# A minibinder and its variants against a Frankia mutT-like protein

Our target is a putative mutT-like protein from Frankia.

Target sequence: MARRDFYNDPAAPKPNSIVPAATVVVPDERGRVLLIRRSDNGRWALPGGQMEVGESLPEAAAREVGEETGLTVEIIGILGTYTDPRHVIAYDDGEVRQQFAVCFEARVTGGTLLADGSEAKEARFVAVEELDTLNLHPSMRLRVDHFFARQSTPYLG

Starting binder: EPLRDAYFTIREALRQSSNPETRRVVRRKLKEARAALNSRGVNLAAAFAGAIRVLEELIEYARRNGIPYLEEMFEKSLREVREGQAAQ

This is the structural model for those sequences.
């Protein structure tokens, strides 16, 4: 496996890199949230990924939603920062990336889900009552929980 | 659906890649794969041909650059797309 995720794991390798990343909470009118499913391990996550040279972090956030889901969104706010040094991704090339993520809130403005339909497994809006049945990364669950808590100021993590 | 599955395989390859050059190549091909996928309602044969071309180019890139986990991932996807093409 080219990429390994460590979260509160004493076996985690020592970080040697930090790369800015975004995740995005995209609610629908029914209070469900957009999640994506990784094809390699079935794990669910918020849409997101690393910022690339030449784009702002909100641009990266919107781009990741489009690539992963097909939806066009407008970034409308910051949910919080998620920079826990105990969240580490190791790559086969020797990069060990300490996570630095900003989580945004967004509104759908267009597009069509690439994986629409009742049998689609790549992306869908998920009801809060369904979250406990999914294999959702703890840091992603934390972000979703913060969204539903309706905090008045962004989370500082 | 093999064309959609190919698109998401390429997207997953991007998530698993940290090397900037590899990421640029894979992202460029992801856009081409998206265009192929989006054309399937207009010209399905061309959509399959486009997806196959994208996967073949990615396999060649992975081989040339010694990235076996990508090569294996794309070869599996190519087999699935070709099976889907043959079933049309």
């Amino acid at each position: 496996m080219a990429r390994r995720d460590f979260y509160n794991d004493p076996a985690a390798p020592k970080p040697n890199s930090i790369v800015p990343a975004a995740t995005v909470v995209v609610p629908d009118e029914r209070g469900r949230v957009l999640l994506i499913r990784r094809s390699d391990n079935g794990r669910w996550a918020l849409p997101g990924g690393q910022m690339e040279v030449g784009e702002s972090l909100p641009e990266a956030a919107a781009r990741e939603v489009g690539e992963e889901t097909g939806l066009t969104v407008e970034i409308i706010g910051i949910l919080g920062t998620y920079t826990d040094p105990r969240h580490v991704i190791a790559y086969d090339d020797g990069e060990v990336r300490q996570q630095f993520a900003v989580c945004f809130e967004a509104r759908v403005t267009g597009g069509t889900l690439l994986a629409d339909g009742s049998e689609a497994k790549e992306a869908r809006f998920v009801a809060v009552e369904e979250l406990d049945t999914l294999n959702l990364h703890p840091s992603m669950r934390l972000r979703v929980d913060h969204f539903f808590a309706r905090q008045s100021t962004p989370y500082l993590g | 659906e093999p064309l959609r599955d190919a698109y998401f395989t390429i997207r997953e390859a991007l998530r698993q890649s940290s090397n900037p050059e590899t990421r640029r190549v894979v992202r460029r091909k992801l856009k081409e794969a998206r265009a192929a996928l989006n054309s399937r309602g207009v010209n399905l044969a061309a959509a399959f041909a486009g997806a196959i071309r994208v996967l073949e180019e990615l396999i060649e890139y992975a081989r040339r650059n010694g990235i076996p986990y990508l090569e294996e991932m794309f070869e599996k996807s190519l087999r699935e797309v070709r099976e889907g093409q043959a079933a049309q």

Every structure and every effect of a mutation here is computed rather than measured.

## Helix 2 and the start of helix 1

With R23K in place, predicted binding falls. In the starting design, our first reference, R23 on binder helix 2 rests against target Q50 and forms a salt bridge with target E52. Lysine keeps the positive charge, yet this candidate cannot be placed reliably on the target. We may infer that arginine's reach or its broad, flat tip matters too. We keep R23.

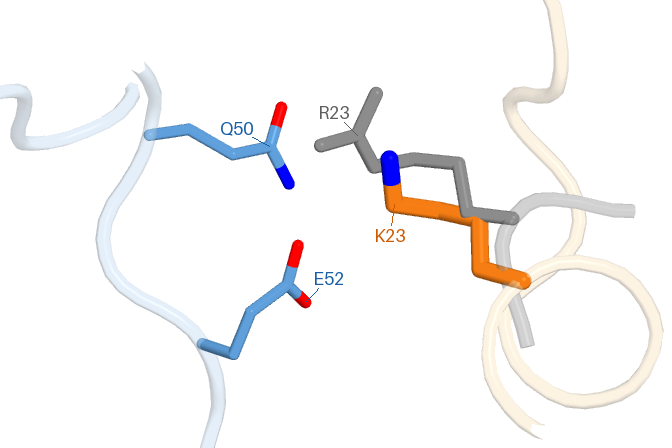
R23K beside target Q50 and E52, with the old side chain in gray, the new one in orange and target residues in blue. The close-ups each come from a single predicted structure, whose polar contacts are dashed; the description keeps to bonds found in a majority of the models.

The consequence of R4L is stronger predicted binding. Near the start of binder helix 1, arginine lies against target A115, whereas leucine settles against target L114. A nonpolar side chain plausibly suits this hydrophobic stretch of loop better than a charged one. Binder R11 also ends up near the like-charged target R63, but the candidate still comes out ahead and becomes the reference.

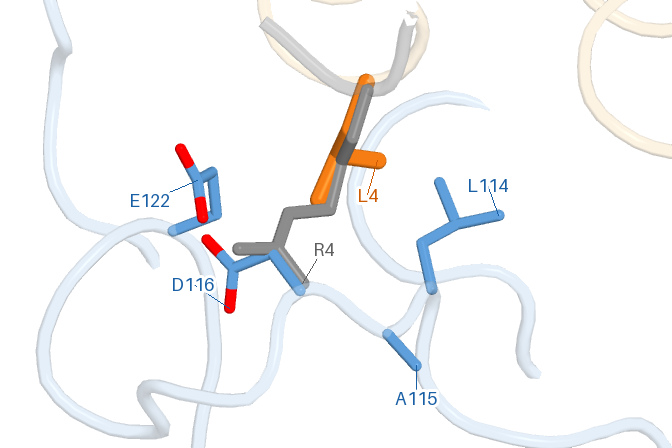
R4L with target L114, A115, D116 and E122.

By the calculation, L4P/R23V appears to compromise binding severely. No dependable arrangement of the complex emerges. Proline replaces the leucine that meets target L114 and may disturb the helix, while valine cannot reproduce the salt bridge to target E52. Either could be responsible, and we keep neither.

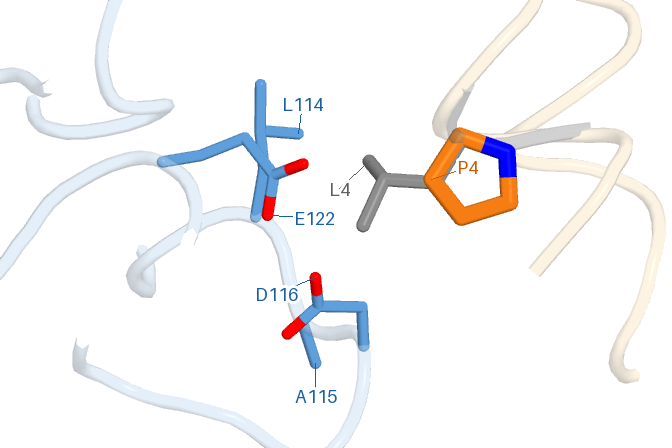
L4P laid onto the reference pose, with target L114, A115, D116 and E122.

Next comes E12K/R34L/L37A, and the predicted verdict is a greatly impaired binder. In the reference, binder E12 sits against the like-charged target D40, so lysine might look attractive there. But on helix 2, R34 hydrogen-bonds to the backbone of target G66 and leans on target L114, which binder L37 only grazes. A leucine side chain cannot make that hydrogen bond. With the candidate's position uncertain, we cannot divide the blame, and the reference stands.

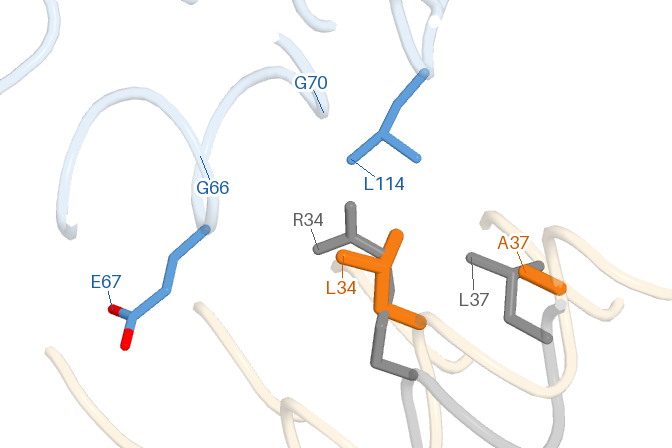
R34L and L37A with target G66, E67, G70 and L114.

## Helix 1 against the target's acidic helix

With R11H in place, modelled binding drops sharply. Binder R11 forms salt bridges with target E64, E67 and E68, and a hydrogen bond to the backbone of target G48. Histidine is shorter and mostly uncharged, and the candidate finds no well-defined fit. Giving up those interactions with nothing else changed probably explains the loss, so arginine stays.

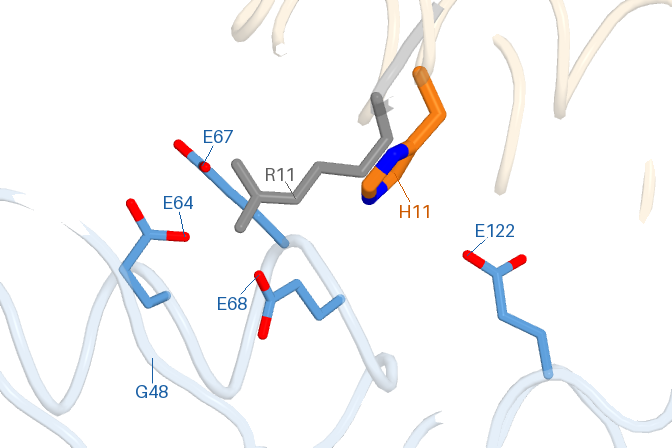
R11H among target G48, E64, E67, E68 and E122.

The result of F8V is much weaker predicted binding. The ring of binder F8 lies against target E68 and L114, while valine touches target E122 instead. Nearby, binder R11 gains a hydrogen bond to the backbone of target E68 but loses its salt bridges to E64 and E67. This suggests that a large ring both fills the site and helps position its neighbours. We stay with F8.

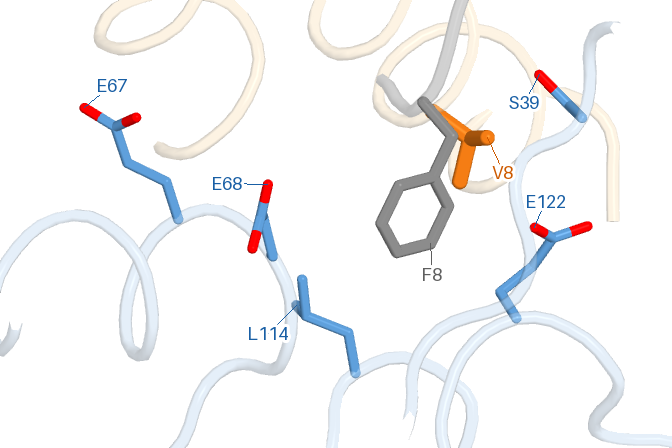
F8V with target S39, E67, E68, L114 and E122.

In the prediction, Y7L appears to damage binding badly. Binder Y7 hydrogen-bonds to the backbone of target E67 and presses against E67 and L114. Leucine offers neither the ring nor the hydroxyl, and we get no trustworthy placement. Hydrophobicity alone seems insufficient here, and the reference is unchanged.

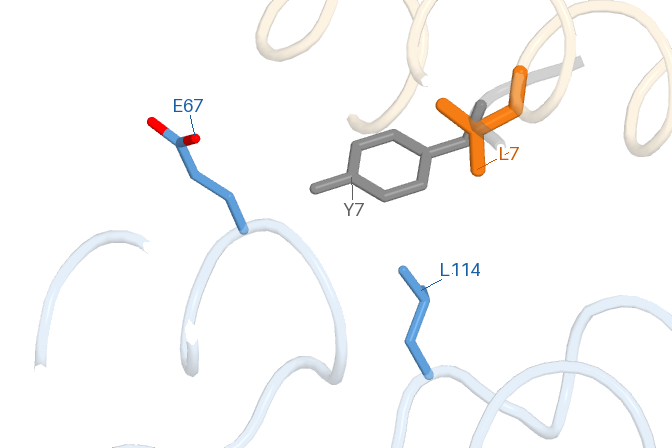
Y7L beside target E67 and L114.

## The binder's loops and their neighbours

For R15Y/S18V/R27N, the computed verdict is a far poorer binder. Binder R15 rests against target R3 and R38 despite their shared charge. In the following loop, S18 contacts target Y91 and hydrogen-bonds to target D93, while R27 on helix 2 forms salt bridges with target E52 and E67. Valine removes a hydroxyl and asparagine a charge, both plausible costs. The complex is too uncertain to single out any mutation, and we drop them all.

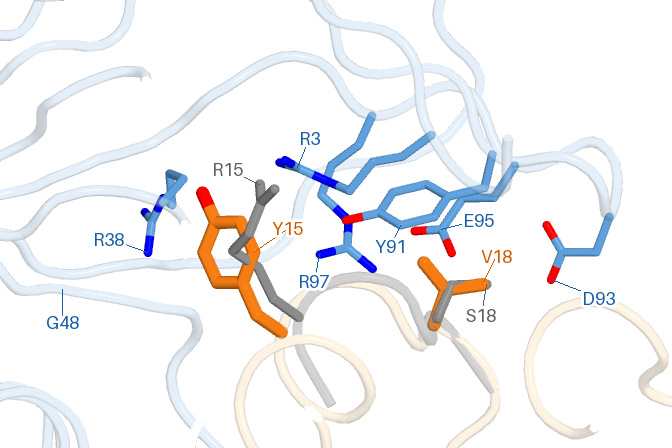
R15Y and S18V laid onto the reference pose, with target residues including R3, R38, Y91 and D93.

With E1N in place, expected binding falls steeply. Binder E1, at the tip of the chain, lies near target D116, so removing its negative charge ought to ease a repulsion. Instead, the candidate has no convincing position on the target. The contacts do not explain this, and we keep E1.

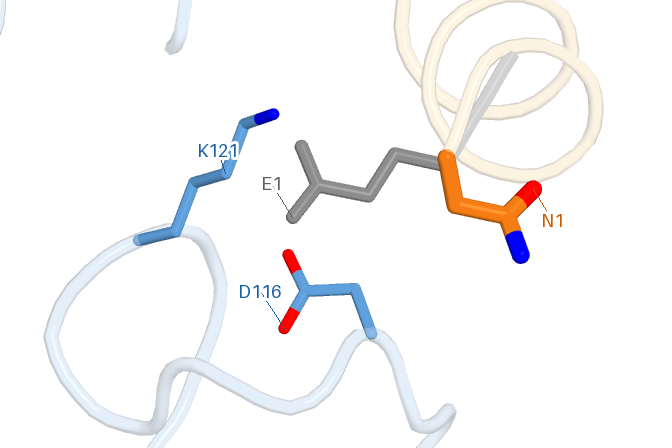
E1N laid onto the reference pose, with target D116 and K121.

The effect of N19K/R40M is strengthened binding in the prediction. In the binder's loop, N19 has no lasting contact with the target, whereas lysine reaches target D93, putting a positive charge beside an acid. Binder position 40 makes no consistent contact before or after. The lysine offers a tempting explanation, but neither mutation is tested alone. Both enter the new reference.

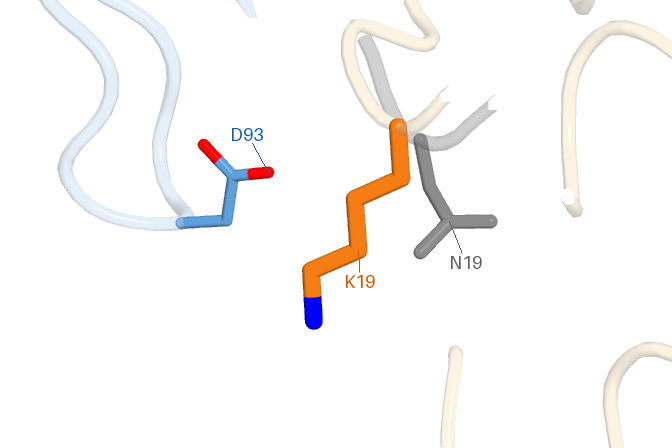
N19K beside target D93.

## Around target E67 and E68

As computed, Y7F appears to undermine binding heavily. Phenylalanine still meets target L114, but the hydrogen bond to the backbone of target E67 disappears. Binder L4 and R34 also lose touch with L114. Since the only chemical difference is a hydroxyl, and leucine also fares badly here, we can infer that this bond helps seat the surrounding patch. Tyrosine stays.

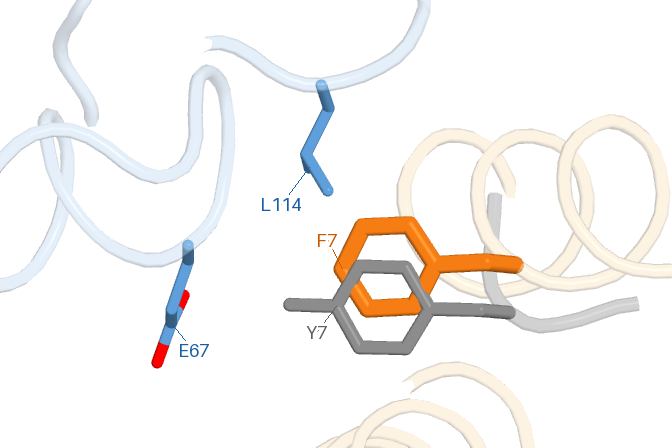
Y7F with target E67 and L114.

Now take L30H, where the predicted verdict is an impaired binder. On binder helix 2, both leucine and histidine lie against target E67. Meanwhile, binder F8 trades its contact with target E122 for target A115 and K121. Perhaps the polar ring fits less comfortably and shifts the interface, though the contacts give no clear cause. We retain L30.

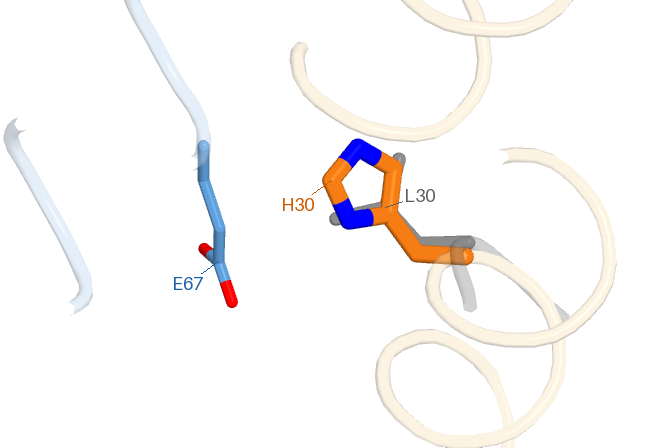
L30H beside target E67.

With R11L in place, predicted binding plunges. Leucine cannot form the salt bridges that binder R11 makes with target E64, E67 and E68, and no reliable complex forms in the calculation. As with histidine, the rest of this particular sequence apparently cannot make up for losing arginine. The reference holds.

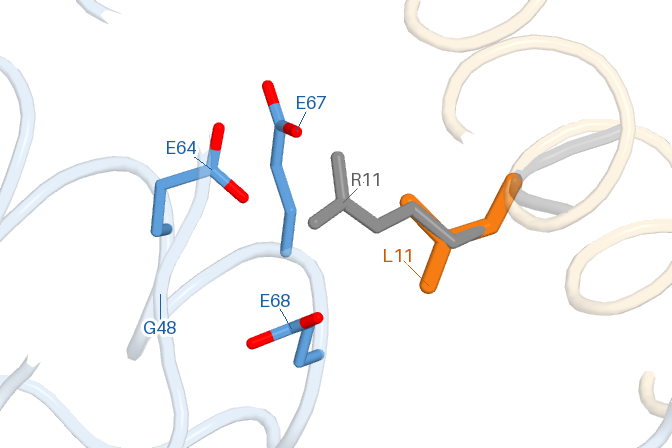
R11L laid onto the reference pose, with target G48, E64, E67 and E68.

The consequence of L14P is greatly weakened modelled binding. Binder L14 only brushes target E67, so there is little direct contact to lose, yet the candidate's placement becomes uncertain. Proline lacks the backbone hydrogen-bond donor that a helix relies on, and it likely distorts helix 1. We keep leucine.

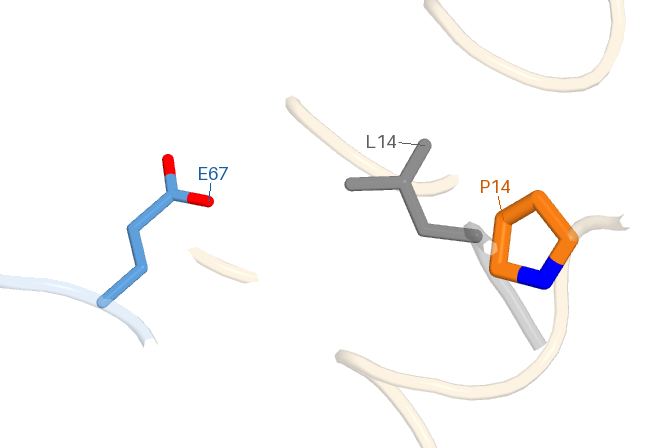
L14P laid onto the reference pose, beside target E67.

By the calculation, F8Y/R11L/R28A appears to boost binding. Binder Y8 keeps the ring's contacts with target L114 and E122 and adds a hydrogen bond to the backbone of target E68. Binder L11 now nestles against target E67 and E68, giving up the salt bridges but also arginine's closeness to the positive target R63. Position 28, on helix 2, has no stable target contact either way.

Notice that R11L, so costly alone, is acceptable in this company. The new tyrosine bond may supply the anchoring that lets leucine fit, although no candidate isolates it. All three mutations pass into the reference.

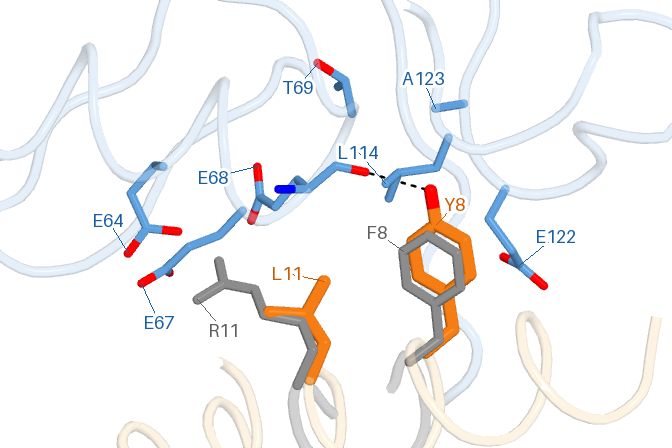
F8Y and R11L with target residues including E64, E67, E68, L114 and E122.

## The end of helix 1 and the target's N-terminus

For R15M/Q16F/R34V, the predicted verdict is a much weaker binder. In this reference, binder R15 forms a salt bridge with target E68, and Q16 hydrogen-bonds to the backbone of target A2 and R3. On helix 2, R34 bonds to the backbone of target G66. The nonpolar replacements cannot preserve these interactions, and the candidate has no settled position. That loss is a likely cause, though we cannot apportion it, and we carry none of these mutations forward.

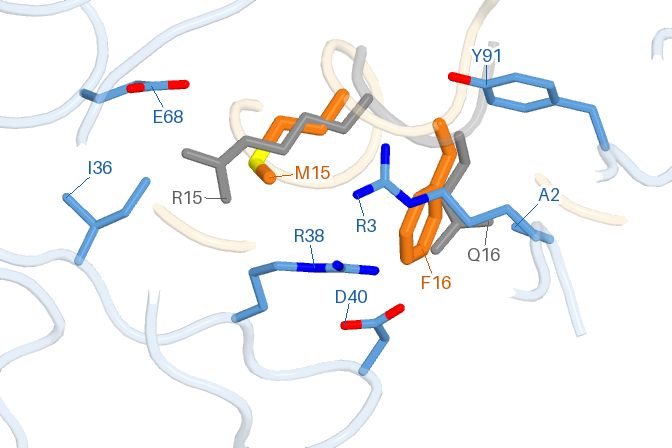
Q16F and R15M with target residues including A2, R3, R38, D40 and E68.

## The interface as a whole

The best design in the series carries R4L/F8Y/R11L/N19K/R28A/R40M. It ranks far above the start in predicted binding, and its interface is modelled with confidence.

Final binder: EPLLDAYYTILEALRQSSKPETRRVVRAKLKEARAALNSMGVNLAAAFAGAIRVLEELIEYARRNGIPYLEEMFEKSLREVREGQAAQ

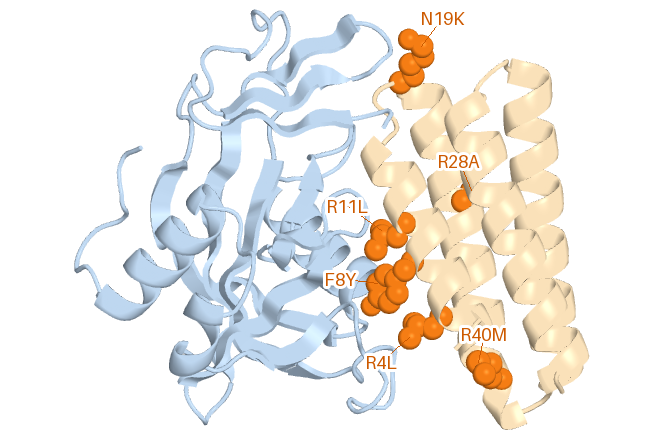
The whole final complex, with the target in pale blue, the binder in pale orange and side chains that differ from the start as orange spheres.

So what does this target want? The predictions favor nonpolar contact around target L114, together with hydrogen bonds to the backbone at the end of the target's acidic helix. On binder helix 1, that means leucine at 4, tyrosine with its hydroxyl at 7, and an aromatic ring at 8. Position 11 depends on context: arginine is favored alongside F8, while leucine appears in the best design together with Y8 and A28.

Around that centre, the favored binder meets target acids with positive side chains: K19 faces target D93, R23 faces target E52, and R27 faces target E52, E64 and E67. It also keeps leucine at 30 and the polar contacts of R15, Q16, S18 and R34. Of these surrounding positions, only 23 and 30 are tested singly, so the case for the others is less direct.

The predictions argue against proline in helix 1, smaller aliphatic side chains at 7 or 8, phenylalanine at 7, lysine at 23, histidine at 30 and, for unexplained reasons, asparagine at 1. They also favor judging a mutation together with its neighbours, because a side chain that is costly alone can belong to the best combination.